The starting design is a nanobody that lies against a TonB C-terminal domain-containing protein from Acidobacteriota, meeting it mainly through CDR2. The structures here are predictions, and every effect on binding is a computed judgment of the interface, never a measurement.

Target sequence: MRVTYTPKPSYTDSARQNQVQGKVTLRVTFLASGGIGNISTVKGLPNGLTEQAIAAARAIRFTPAMVNGQPRSVTRQVEFNFAIY

Starting nanobody: EVQLVESGGGLVQAGGFLRLSCELRGSTDDNYFDAWFRQAPGKEREFVAGMQYLSIYAEFVKGRFTISRDNAKSTVYLQMSSLKPEDTAIYFCARGRAGISPDLVGSKPYWGRGTQVTVSS

Folding the sequences together gives this model.
Amino acid sequence: MRVTYTPKPSYTDSARQNQVQGKVTLRVTFLASGGIGNISTVKGLPNGLTEQAIAAARAIRFTPAMVNGQPRSVTRQVEFNFAIY
Amino acid sequence: EVQLVESGGGLVQAGGFLRLSCELRGSTDDNYFDAWFRQAPGKEREFVAGMQYLSIYAEFVKGRFTISRDNAKSTVYLQMSSLKPEDTAIYFCARGRAGISPDLVGSKPYWGRGTQVTVSS
Repeated sequence: MRVTYTPKPSYTDSARQNQVQGKVTLRVTFLASGGIGNISTVKGLPNGLTEQAIAAARAIRFTPAMVNGQPRSVTRQVEFNFAIY
Repeated sequence: EVQLVESGGGLVQAGGFLRLSCELRGSTDDNYFDAWFRQAPGKEREFVAGMQYLSIYAEFVKGRFTISRDNAKSTVYLQMSSLKPEDTAIYFCARGRAGISPDLVGSKPYWGRGTQVTVSS
């Protein structure tokens, strides 16, 4: 499986103002069809950051994993780091 | 032009930790997708972790490894904890351009020579 585009998730105004930082970890299924499947939250953040990470995960572009020339669905943990510079 | 030099491997007991480093000589552009792969004896090379703006991990990692990047040092790290004997492998770093297709930039990803990680029970 080969990731071809990873979007940069947006901070929410409330998370920025409350200086919420850290990592959101999602479990994402990359479908054999080339689409994004199930997304579940492993570790979230408050103030809308989990929701921003989920939206970014849905925008990931990728080439499906191939086994014996056949596309396969795979599940990966995807981690978004939110930091204020 | 682009060269990848891995270091930080070694022998460690189960439950231990290591930090692998991959020095990226050449471009320091953020448009690259950087990754770690591993290959155990008798097995195929398998994806471990990769990053650009977000980090992606194989399921077997289960929160034990963290990929990170220090652009000032042109270095990609793999922080490994809770190591198991099953993690014994040669670890390779790789770089490809993210974007429309990482296969199109430079035709192929760049690979390092690998660093050995051995986890004893």

Residues are numbered sequentially along each chain, with no antibody numbering scheme. CDR2 pairs with a target strand, the backbones of Ser55 and Tyr57 hydrogen bonding to those of target Glu79 and Gln77. Between them and the loop's tip, Leu54 and Ile56 lie against a largely hydrophobic target patch of Val3, Ile60, Val78 and Phe80. In CDR3, Gly99 makes a backbone hydrogen bond with target Thr4, and Asp103 forms a salt bridge with target Arg2. Each variant is built on and compared with the best design so far, the incumbent.

What does L54Y do in CDR2? It is predicted to diminish binding sharply. Leu54 nestles among target Thr6, Ile60, Val78 and Phe80, whereas the tyrosine variant cannot be placed reliably. The ring is probably too bulky for this spot.

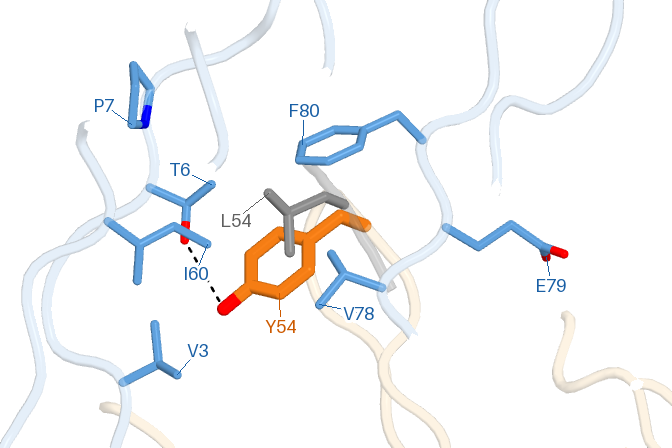
L54Y near target Thr6, Ile60, Val78 and Phe80, with the old side chain gray, the new one orange and target residues blue. In every panel, a dashed line is a polar contact in that particular model; the text counts only contacts that most of the models share.

How does Y53W fare next door? It scores about level with the incumbent. Tyr53 touches target Lys8, while tryptophan spreads across Thr6 to Pro9 and Phe80 and hydrogen bonds to the Thr6 backbone. Losses elsewhere may offset this, including the bond between binder Gly99 and target Thr4.

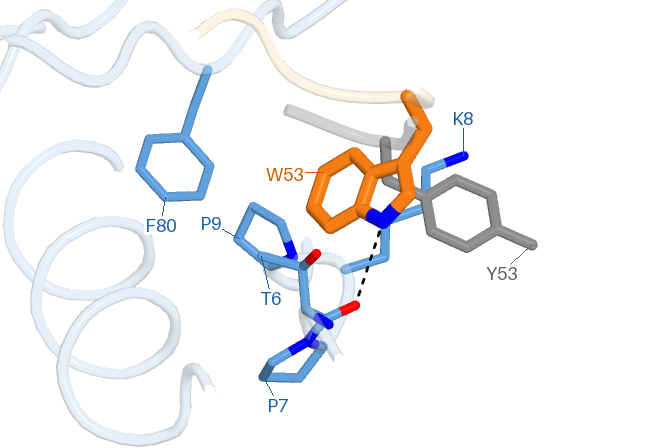
Y53W beside target Thr6, Pro7, Lys8, Pro9 and Phe80.

What about Q52Y together with Y53R? The modelled interface deteriorates badly, and no dependable pose emerges. The pair removes the glutamine that hydrogen bonds to target Thr6 and puts a positive charge near target Lys8. Either could be responsible.

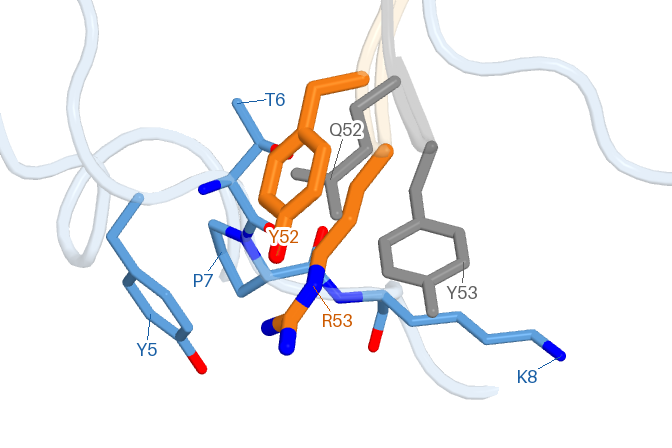
Q52Y and Y53R laid onto the earlier design's pose, near target Tyr5 to Lys8.

What happens with two alanines, L54A and G99A? They are predicted to boost binding, and this variant becomes the incumbent. Ala54 gives up target Ile60 and Val78, keeps Thr6 and Phe80, and gains a backbone hydrogen bond to Thr6. Ala99 retains its backbone bond with target Thr4 and now rests against that residue too. Smaller bulk at 54 may let CDR2 settle closer, though the mutations share the credit.

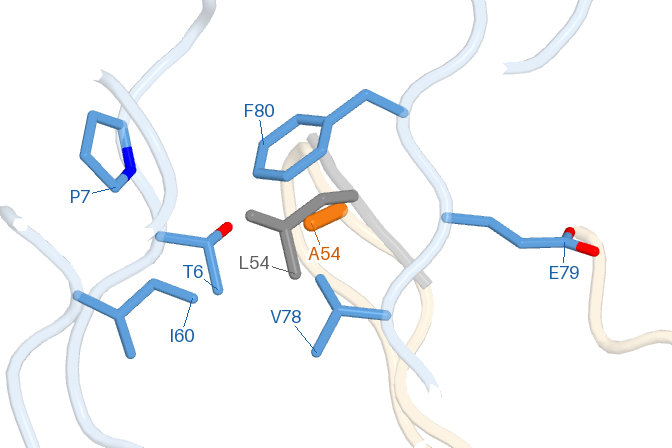
L54A among target Thr6, Ile60, Val78 and Phe80.

Where does Y57T lead? It is predicted to be very harmful. Tyr57 pairs with the backbone of target Gln77 and leans on Glu79, but with threonine the nanobody finds no convincing position. Threonine suits strands, so the missing ring is the likelier cause.

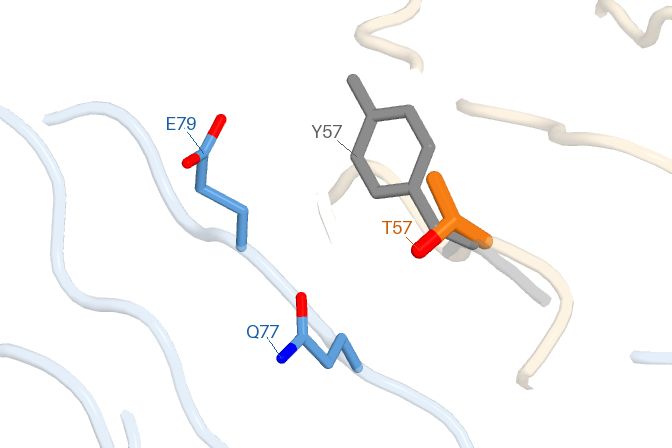
Y57T beside target Gln77 and Glu79.

How do S55N and A99V compare with the incumbent? They score far below it. Asn55 keeps the backbone pairing with target Glu79 and even adds a side-chain hydrogen bond. Val99, however, loses the backbone bond with target Thr4 and only grazes it. Branching at 99 may push CDR3 away, although valine is not tested alone.

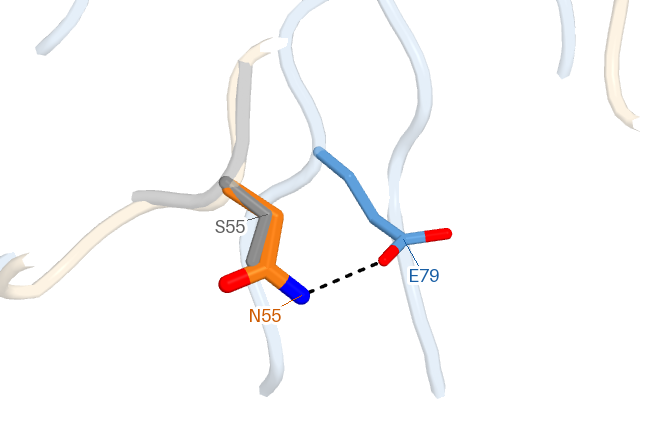
S55N beside target Glu79.

What if Y53W is combined with S107E in CDR3? The modelled interface is essentially unchanged, and neither mutation is kept. In this incumbent, Tyr53 already bonds through its backbone to target Thr6 and touches Pro7 and Lys8, so tryptophan adds only some contact with Thr6. Ser107 brushes target Arg2, but glutamate finds no lasting partner despite its complementary charge.

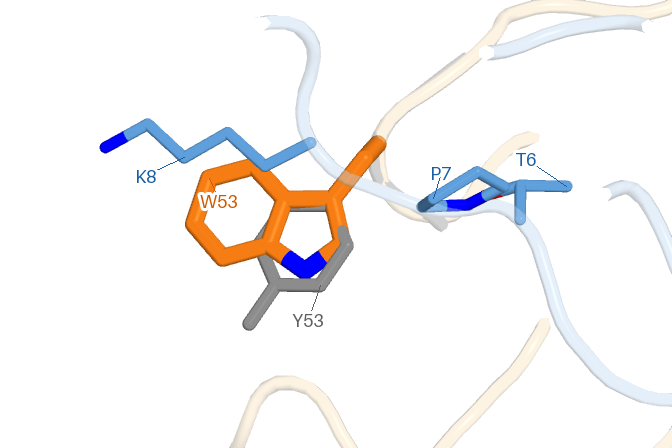
Y53W beside target Thr6, Pro7 and Lys8.

What do Y57F and E59A do in CDR2? They are predicted to be harmless but no improvement, so the incumbent stands. Phe57 reproduces tyrosine's contacts with target Gln77 and Glu79, suggesting that the ring matters more than the hydroxyl. Ala59 gives up the salt bridge to target Arg27 and the contact with Thr75, apparently at little cost.

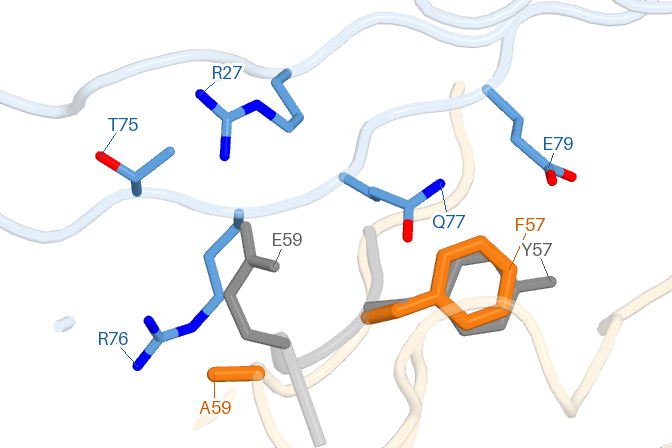
Y57F and E59A near target Arg27, Thr75, Gln77 and Glu79.

How about F33M in CDR1 with A98Y in CDR3? The pair is predicted to diminish binding. Met33 keeps phenylalanine's contact with target Val3 and adds Thr4, while Tyr98, for all its size, only skims those residues. Binder Ala99 loses its backbone bond with Thr4, which may explain the decline.

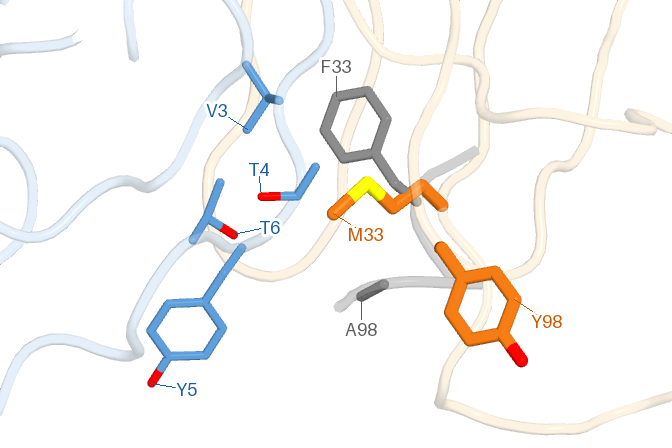
F33M and A98Y near target Val3 to Thr6.

What comes of S55V? It scores about the same as the incumbent and is set aside. Valine preserves the backbone pairing with target Glu79, though binder Ala54 loses its bond to target Thr6. The serine hydroxyl appears dispensable.

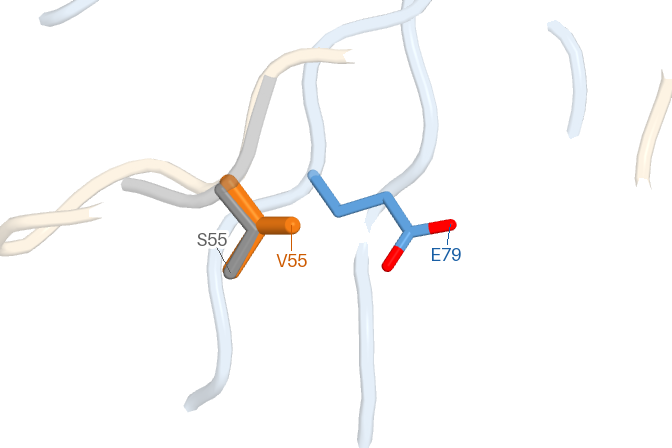
S55V beside target Glu79.

And S55G, paired with P102K in CDR3? The modelled interface deteriorates severely, leaving no trustworthy pose. Glycine could loosen the strand that pairs with target Glu79, while lysine replaces a rigid proline with a positive charge near target Arg61. The two effects cannot be separated.

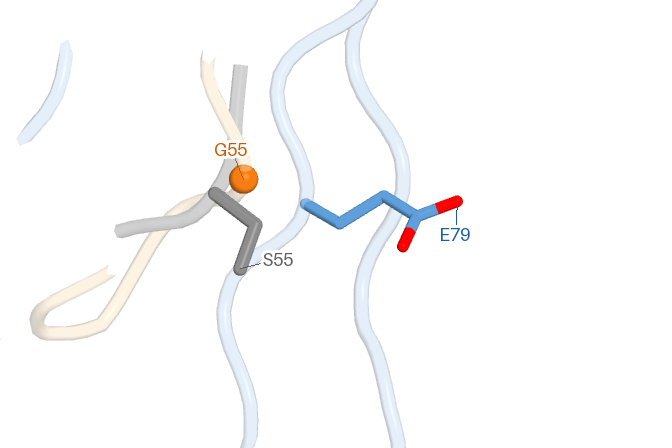
S55G beside target Glu79.

What is the effect of S55T with G96E? The pair is predicted to be helpful, and both mutations enter the incumbent. Thr55 keeps serine's backbone pairing with target Glu79. In CDR3, where Gly96 had no steady contact, glutamate forms a salt bridge with target Arg2 and lies against Thr4. Binder Phe33 also reaches target Thr6, and Pro109 meets Arg2. The new contacts point toward Glu96, but neither mutation is isolated.

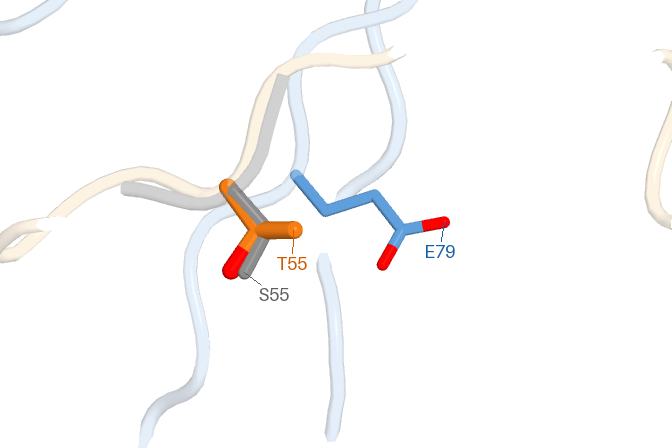
S55T beside target Glu79.

How does F33M behave on its own? It scores below the incumbent. Methionine holds on to target Val3 but loses Thr6, and binder Glu96 slips off target Thr4. A new backbone bond from Ala99 to target Arg61 does not compensate. A flat, rigid ring seems to support this region better than a flexible chain.

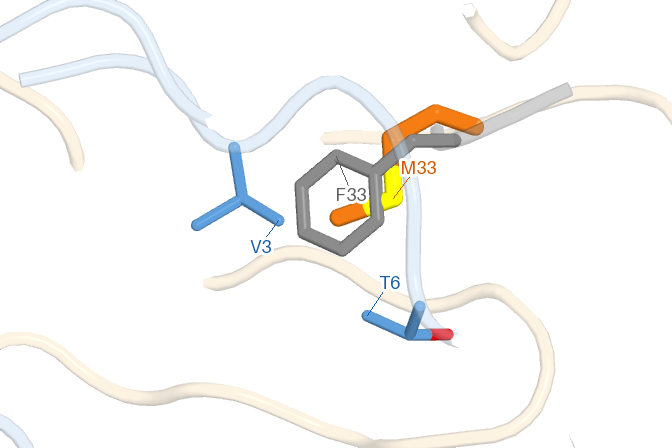
F33M beside target Val3 and Thr6.

What follows from A54D and Y57Q? They are predicted to diminish binding drastically, and the complex has no reliable arrangement. Aspartate brings charge to the hydrophobic spot by target Phe80, and glutamine removes the ring beside target Glu79. Both are plausible liabilities.

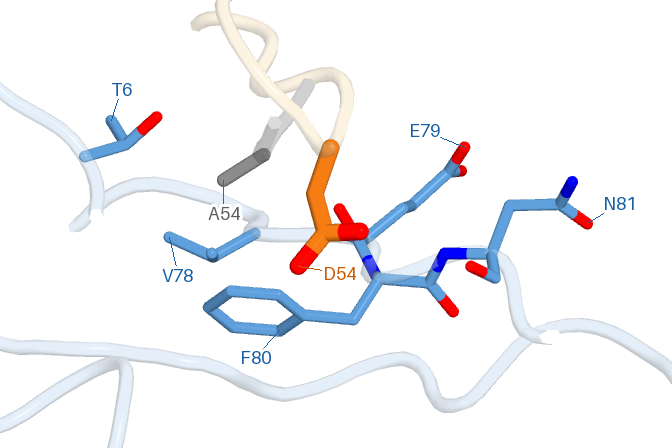
A54D laid onto the earlier design's pose, near target Thr6, Val78, Glu79 and Phe80.

What does Y53W alone do on the present incumbent? This time the modelled interface improves, and the mutation is carried forward. Like tyrosine, Trp53 bonds through its backbone to target Thr6 and rests on Pro7 and Lys8. The only new contact is between binder Ala98 and target Thr4, so the contacts leave the gain largely unexplained. Its value evidently depends on the surrounding sequence.

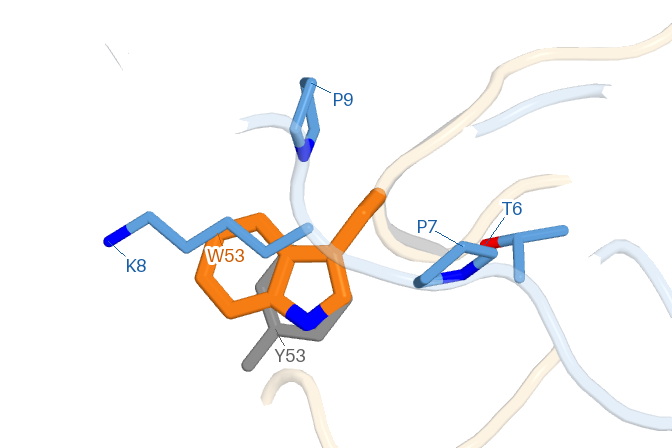
Y53W beside target Thr6 to Pro9.

What about two shorter side chains, W53S and E96D? Together they are predicted to be very harmful. Ser53 adds a hydrogen bond to the target Thr6 backbone but loses Pro7. Asp96 keeps the salt bridge with target Arg2 but no longer reaches Thr4. Binder Phe33 and Gln52 also stop nestling against Thr6, and Phe37 leaves Arg2. Polar bonds seem a poor substitute for a close fit here.

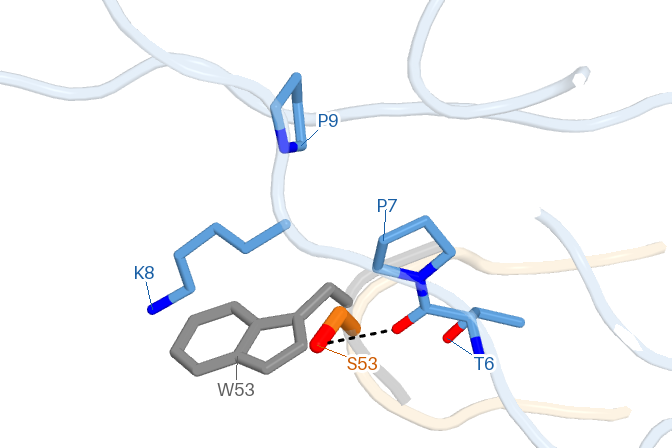
W53S beside target Thr6 to Pro9.

How do A54I and P109D turn out? They score far below the incumbent. Ile54 regains the contacts leucine made with target Ile60 and Val78, but loses the backbone bond to Thr6. Asp109 trades proline's contact with target Arg2 for a salt bridge, while binder Phe37 leaves Arg2 and Gln52 loosens its hold on Thr6. Extra bulk may lift CDR2, or losing proline may unsettle CDR3.

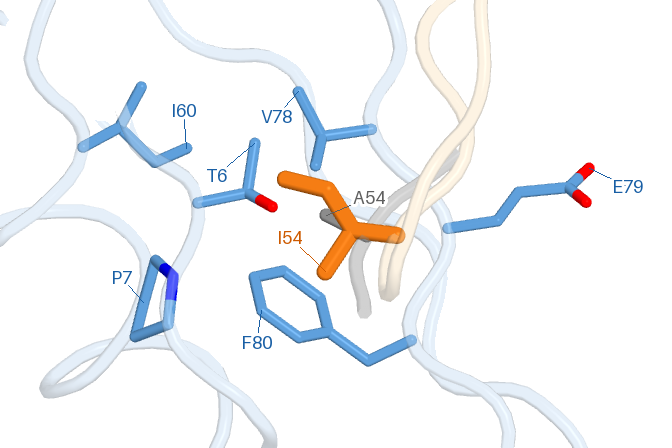
A54I among target Thr6, Ile60, Val78 and Phe80.

The best design overall carries Y53W, L54A, S55T, G96E and G99A. It scores far above the start, with a confidently predicted interface.

Final nanobody: EVQLVESGGGLVQAGGFLRLSCELRGSTDDNYFDAWFRQAPGKEREFVAGMQWATIYAEFVKGRFTISRDNAKSTVYLQMSSLKPEDTAIYFCARERAAISPDLVGSKPYWGRGTQVTVSS

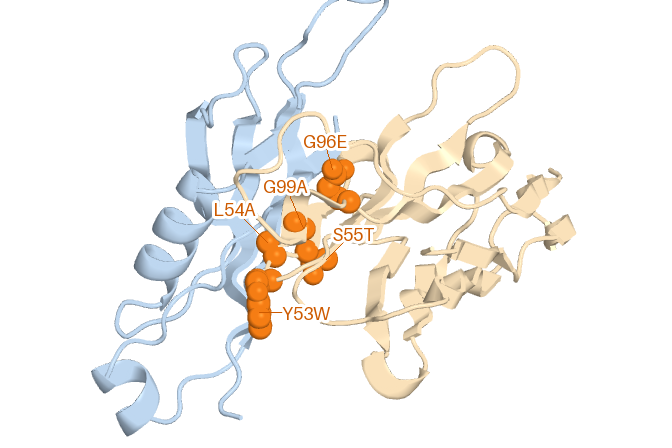
The final complex, with the target pale blue, the binder pale orange and side chains that differ from the start as orange spheres.

The predictions favor a binder that pairs backbone to backbone with target Gln77 and Glu79 while staying close to Thr4 and Thr6. In CDR2, that means a large aromatic at 53 over target Pro7 and Lys8, a small alanine at 54, serine, threonine or valine at 55, and an aromatic ring at 57. Elsewhere they favor phenylalanine at 33, alanine at 99, and a glutamate at 96 long enough to reach both Arg2 and Thr4 on the target.

The clearest things to avoid, each predicted to be harmful alone, are tyrosine at 54, threonine at 57 and methionine at 33. Paired mutations also cast doubt on aspartate or isoleucine at 54, glycine at 55, valine at 99 and replacing the prolines at 102 and 109. In these models, an added hydrogen bond or salt bridge does not rescue a variant that loses its close fit around target Thr4 and Thr6.